The site on the SOS regulatory protein LexA from Actinomycetes posed a mixed chemical problem: a binder had to cover hydrophobic side chains on strands while accommodating the polar and charged groups of neighbouring loops. All structures and binding effects described here were predicted by computation, and none was measured.

The target sequence, possibly one domain of the protein, was: MAPSPPAERQQPFLTAEENFEEALTLPASLVGHGDFFTLRVRGDSMIEAAICDGDIVVVRRQPTADNGAIVAAMLDGEATVKVLQVTDGHVRLLPRNPHYPPVDADDATILGLVVSILRRLR

The starting binder was a nanobody with the sequence: QVQLVESGGGLVQAGDSLTLSCAASGRTFSIRAMGWFRQHPGKEREFVASITLSNSITYYADSVKGRFTISRDDVKNMVYLQMNSLKPEDTAVYYCAASLKTYGVDKPETYAYWGQGTQVTVSS

Computed backbone of the complex, before any changes:
């Protein structure tokens, strides 16, 4: 059976809950220095990068990142976690799940670089 | 097709506050981000702050973080830079800029439209 047609922008975005006010103390040796926030992952578009539903990603605020970096981005009013691709000034957001297509994202806002993943095992 | 006019510059003492304003006019519907840049005498233009217009995401240069705040008023097509705890090293010509893109908004080459600049001078 062929895979489902590539999802349009509304599926499957990781939905995110911004949690800046929570007192989550992380050492600089783990996350580095910078301005950080967290997002909770909902969905499976990054499953092949081992980012799973329910994970918390730690994001360093920055307007750009290197190609191939995992970023948090705002697209169509929702935060999403994807692989960044910038080619000749054009921005694409790449999932790490073959059921989902790359998304043209020249209008996306890069929220920052994903630097750590926190997962509760219980 | 977009015109930007800065105002609010002047001479202040170290520790003072100042608010810069930028009025945008013309075909503003295509603007995706606004930014503030500054140029010290004899130096290249450097990034100060930017804001994306659809979602109000902000970025700041490290040298101004915690002291400066960028904000906007969509009804008036205005962008503001609130500058607190000013230091002599903040002395520069401040430029308002507008971008048709949201990626790279900390880079001057991203911005298609520029104002004429307003002088800010901070004396010790």
């Amino acid at each position: 059976m062929a895979p489902s047609p590539p999802a349009e922008r509304q599926q499957p975005f990781l939905t995110a809950e911004e949690n800046f006010e929570e007192a989550l103390t992380l050492p600089a040796s783990l996350v580095g220095h910078g301005d950080f926030f967290t997002l909770r992952v909902r969905g499976d578009s990054m499953i092949e990068a081992a980012i799973c539903d329910g994970d918390i990603v730690v994001v360093r605020r920055q307007p750009t990142a290197d190609n191939g970096a995992i970023v948090a981005a705002m697209l169509d009013g929702e935060a999403t976690v994807k692989v960044l691709q910038v080619t000749d000034g054009h921005v694409r957001l790449l999932p790490r799940n073959p059921h989902y297509p790359p998304v043209d994202a020249d209008d996306a806002t890069i929220l920052g670089l994903v630097v750590s993943i926190l997962r509760r095992l219980r | 097709q977009v015109q930007l006019v800065e105002s609010g510059g002047g001479l202040v003492q170290a520790g003072d506050s100042l608010t810069l304003s930028c009025a945008a006019s013309g075909r503003t519907f295509s603007i995706r981000a606004m930014g503030w840049f500054r140029q010290h005498p004899g130096k290249e233009r450097e990034f100060v702050a930017s804001i994306t217009l659809s979602n109000s995401i902000t970025y700041y240069a490290d040298s101004v973080k915690g002291r400066f705040t960028i904000s906007r008023d969509d009804v008036k097509n205005m962008v503001y830079l609130q500058m607190n705890s000013l230091k002599p090293e903040d002395t520069a010509v401040y430029y308002c800029a507008a971008s048709l893109k949201t990626y790279g908004v900390d880079k001057p080459e991203t911005y298609a439209y520029w104002g004429q600049g307003t002088q800010v001078t901070v004396s010790s």

Numbering ran sequentially along each chain, not by an antibody scheme. Every change was made in the nanobody, on the best design so far, called the reference.

The first variant changed Y to W at position 103, in CDR3, and computed binding went down. The tyrosine had rested against target T64, L84, V86, V91 and I110 and hydrogen-bonded to the backbone of A65. With tryptophan, no reliable pose emerged, perhaps because the ring was too large and lacked the hydroxyl.

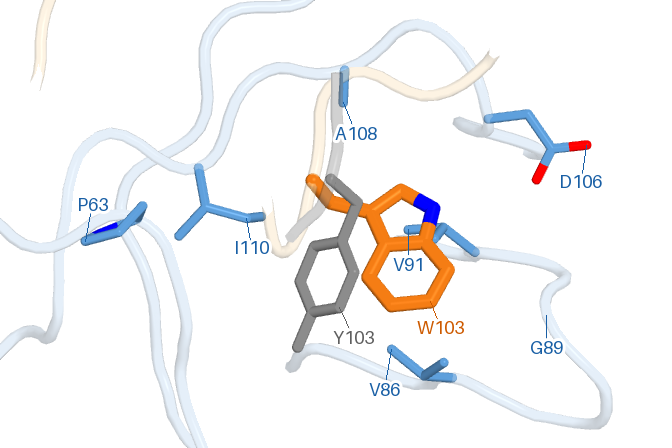
Y to W at position 103 is shown near target V86, V91 and I110, with the old side chain gray, the new one orange and target residues blue. The close-ups each come from a single predicted structure, whose polar contacts are dashed; only those that persist from model to model count as bonds in the text.

With Y to W at position 59, in CDR2, the nanobody was predicted to bind much more tightly. Tyrosine had touched target Q62 and P63 and hydrogen-bonded to the I110 backbone. Tryptophan gave up that bond but reached R61 and L111 as well, suggesting that broad coverage mattered more here. Binder T58 also gained a backbone hydrogen bond to target R61, and framework K65 a salt bridge to target D35. This variant became the reference.

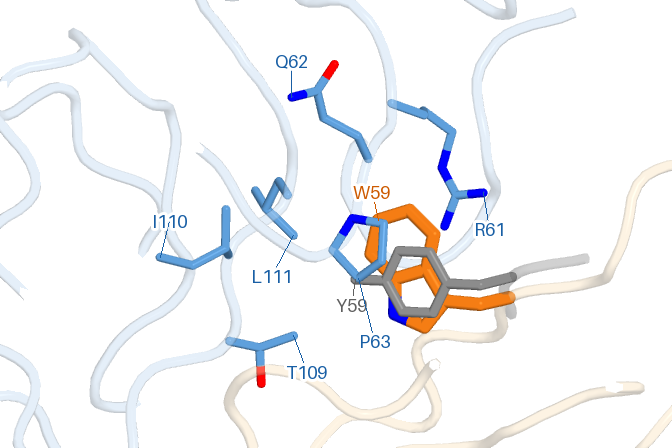
Y to W at position 59 is shown with target R61, Q62, P63 and L111.

Changing T to Y at position 58, Y to V at 103 and D to I at 106 sent computed binding sharply down, and no dependable complex was obtained. Binder D106 had lain against target P63. Valine could hardly replace the reach of binder Y103, although the three changes were not separated.

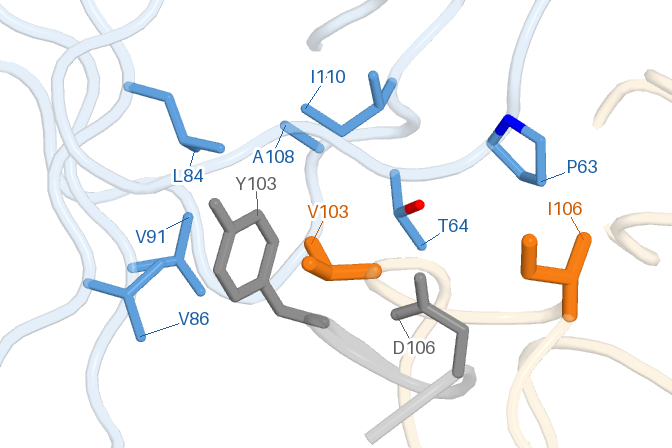
Y to V at position 103 and D to I at 106 are shown with target P63, T64, V86 and I110.

A variant with N to L at position 55, S to G at 56 and T to Y at 102 was predicted to bind far more weakly. Binder N55 had hydrogen-bonded to target T109, and binder T102 to the backbone of target D106 and A108. Leucine instead met target M74 and tyrosine met D107, while position 56 had no lasting contact either way. The new packing apparently did not repay the lost bonds.

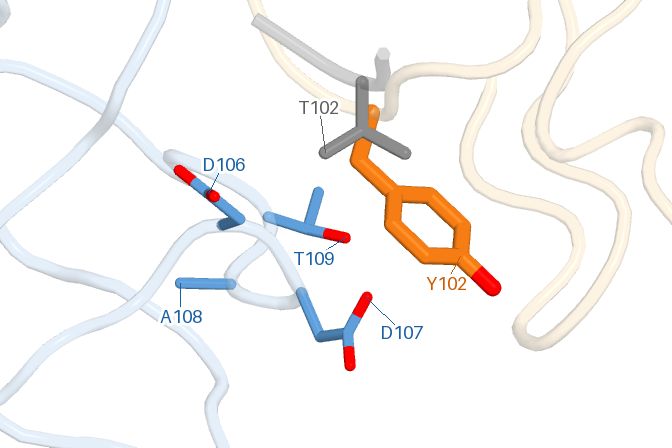
T to Y at position 102 is shown with target D106, D107, A108 and T109.

Computed binding also fell steeply with S to N at position 56, I to G at 57 and T to Q at 102. Glutamine still hydrogen-bonded to target backbone, now at D107 and A108, and binder N55 gained packing against T109. Glycine, however, lost the isoleucine's contacts with target M74, T109 and L111, plausibly leaving that largely hydrophobic patch uncovered.

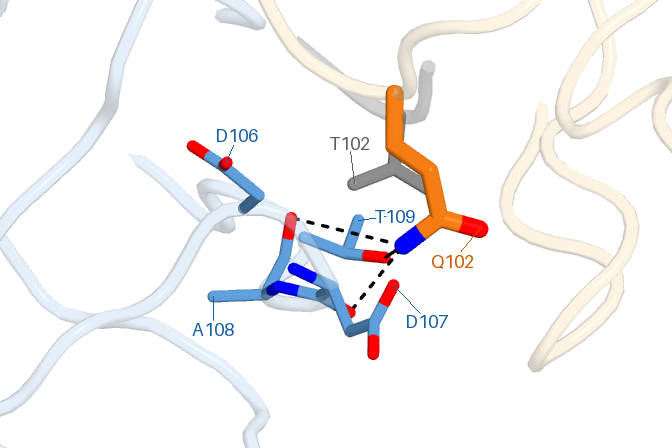
T to Q at position 102 is shown with target D106, D107 and A108.

R to K at position 32, in CDR1, left computed binding essentially unchanged. Both cations formed a salt bridge with target D107, so either seemed adequate. The reference kept arginine.

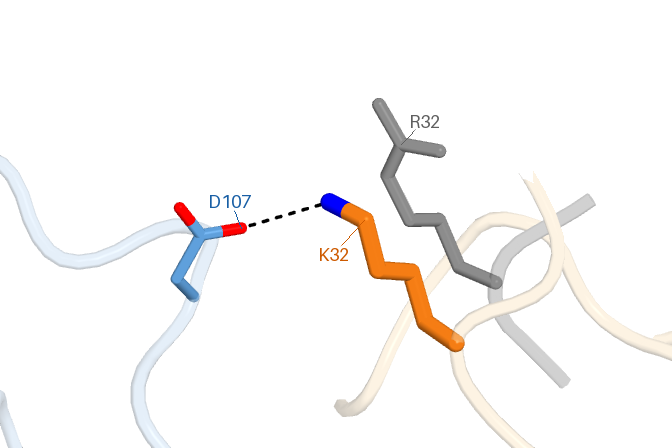
R to K at position 32 is shown with target D107.

G to L at position 104 gave a nanobody predicted to bind much more weakly. Glycine had only grazed target P63 and T64. Leucine settled against T64, but binder Y103 lost its own contact there and binder T102 lost its bond to the target D106 backbone. The added bulk probably displaced its CDR3 neighbours.

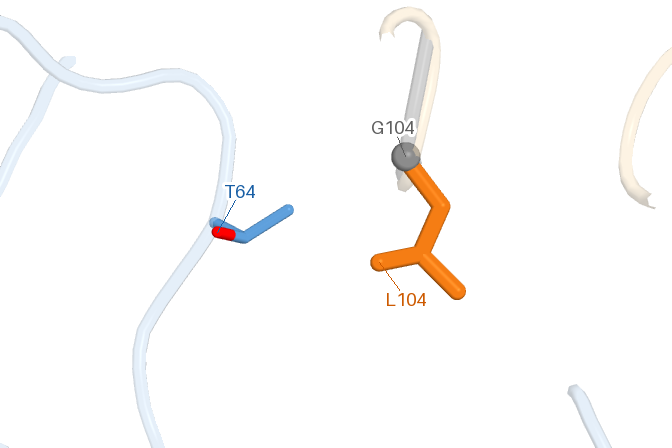
G to L at position 104 is shown with target T64.

When I to T at position 57, T to S at 58 and W to K at 59 were combined, computed binding dropped heavily. The variant could not be placed with confidence. It had exchanged the hydrophobic side chains covering target M74, P63 and L111 for polar or charged ones, and lysine may also have been repelled by target R61.

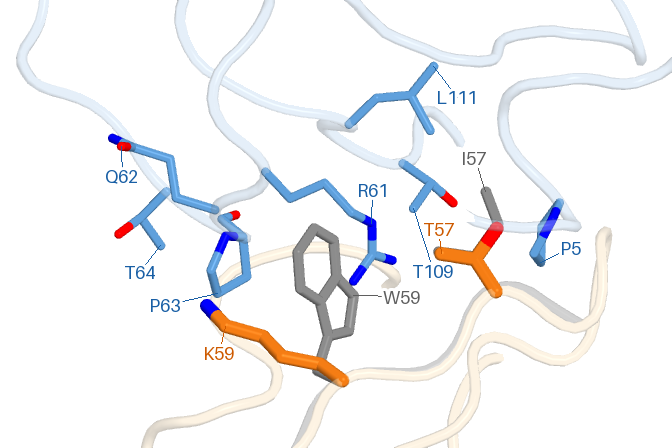
W to K at position 59 and I to T at 57 are laid onto the earlier pose, near target R61, P63, T109 and L111.

W to Y at position 59, Y to F at 103 and D to N at 106 together produced a large fall in computed binding and no trustworthy pose. These conservative changes undid the earlier tryptophan substitution and removed the hydroxyl that probably bonded to target A65, but the cost of phenylalanine alone remained unknown.

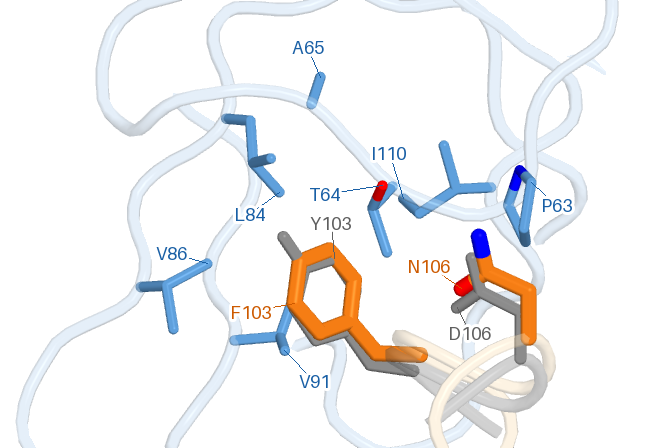
Y to F at position 103 and D to N at 106 are shown with target P63, T64, A65 and I110.

The variant carrying R to Q at position 32, T to I at 102 and Y to G at 103 was predicted to bind far more weakly, with its placement unresolved. It lacked the charge facing target D107, the threonine hydroxyl and the entire aromatic ring, any of which could have contributed.

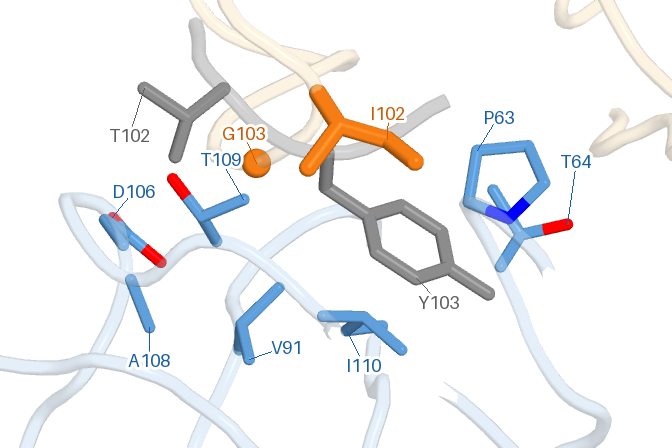
Y to G at position 103 and T to I at 102 are shown with target V91, D106, A108 and I110.

With R to K at position 32, T to V at 52 and D to Q at 106, computed binding went up. Lysine preserved the salt bridge to target D107, and valine, like threonine, only brushed T109. The longer, neutral glutamine kept the contact with target P63 and added a hydrogen bond to T64. That bond was a plausible source of the gain, though it was not tested alone. All three changes were carried forward.

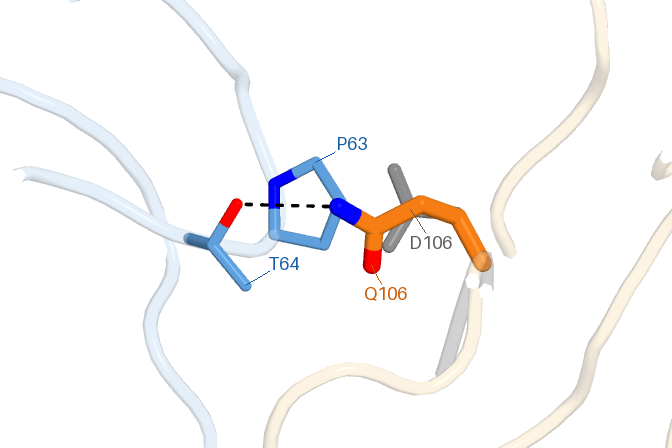
D to Q at position 106 is shown with target P63 and T64.

After Y to I at position 103, computed binding was much lower. Isoleucine retained target V91 and I110 but lost T64, L84, V86 and the bond to A65. Hydrophobicity alone evidently did not replace the shape and polar tip of tyrosine.

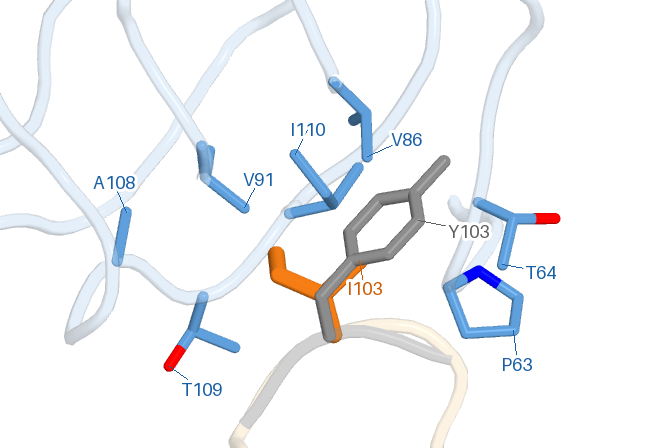
Y to I at position 103 is shown with target T64, V86, V91 and I110.

Combining N to T at position 55, W to Y at 59 and T to N at 102 drove computed binding far down and left the pose uncertain. Both smaller ring coverage near target R61 and L111 and altered hydrogen-bond geometry near T109 and A108 were possible causes.

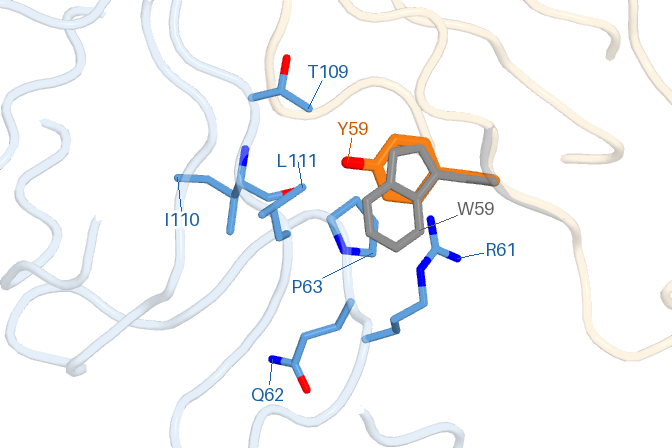
W to Y at position 59 is laid onto the earlier pose, near target R61, Q62, P63 and L111.

For N to G at position 55, I to K at 57 and T to I at 102, the prediction was much weaker binding, without a credible pose. Two hydrogen-bonding side chains were gone, and a charge replaced the isoleucine that had covered target M74 and T109.

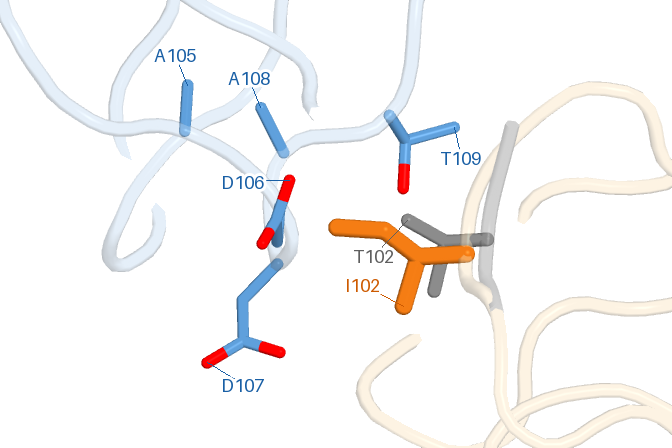
T to I at position 102 is laid onto the earlier pose, near target D106, D107 and A108.

N to Y at position 55, T to Y at 102 and K to N at 107 lowered computed binding greatly. Binder Y55 left target T109 for M74 and G77, hydrogen-bonding to the G77 backbone. Binder Y102 traded backbone bonds for packing against target D107, and binder position 107 lost its faint contact with T64. Although binder V52 and S54 gained contacts with T109, binder K32 lost its salt bridge and I57 lost target M74. The two large rings may have shifted the interface.

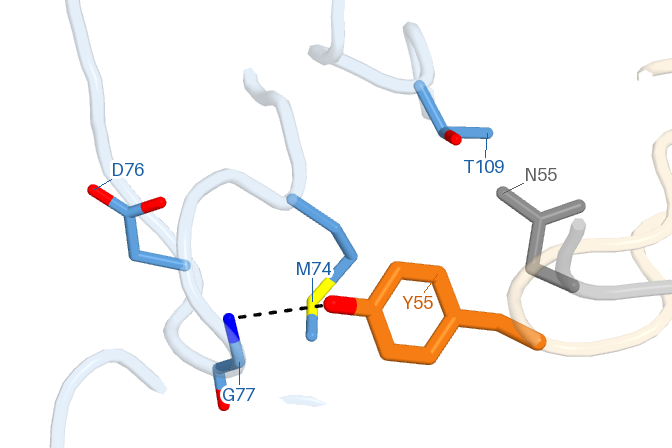
N to Y at position 55 is shown with target M74, G77 and T109.

With I to V at position 57, T to N at 58 and T to L at 102, the nanobody was predicted to bind more tightly. Valine touched target T109 and L111 instead of M74 and T109, and asparagine retained the backbone hydrogen bond to R61. Leucine lay against target D107, giving up the bonds to the D106 and A108 backbone. These contacts did not readily explain the gain, but showed that those bonds were dispensable in this combination. All three changes were kept.

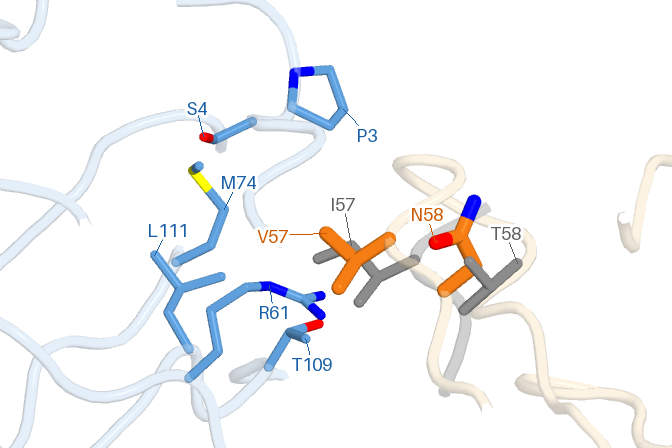
I to V at position 57 and T to N at 58 are shown with target R61, M74, T109 and L111.

That variant was the best overall, with a confidently modelled interface and computed binding far above the start. Its sequence was: QVQLVESGGGLVQAGDSLTLSCAASGRTFSIKAMGWFRQHPGKEREFVASIVLSNSVNWYADSVKGRFTISRDDVKNMVYLQMNSLKPEDTAVYYCAASLKLYGVQKPETYAYWGQGTQVTVSS

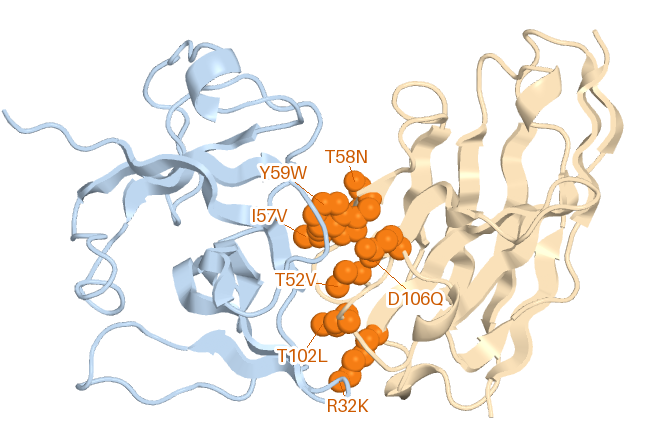
The final complex is shown with the target pale blue, the binder pale orange and side chains differing from the start as orange spheres.

The predictions favored an interface carried by two binder aromatics: tryptophan at 59, spanning target R61 to P63 and L111, and tyrosine at 103, covering L84, V86, V91 and I110 while bonding to A65. Around these, they favored a cation at binder position 32 facing target D107, asparagine at 55 bonding to T109, a branched hydrophobic residue at 57 and glutamine at 106 reaching T64. Position 102 accommodated threonine or, with accompanying changes, leucine. They disfavored replacing Y103 or putting leucine's bulk in place of G104 and, on evidence from combined changes only, replacing N55, placing glycine or polar residues at 57, or putting tyrosine at 102.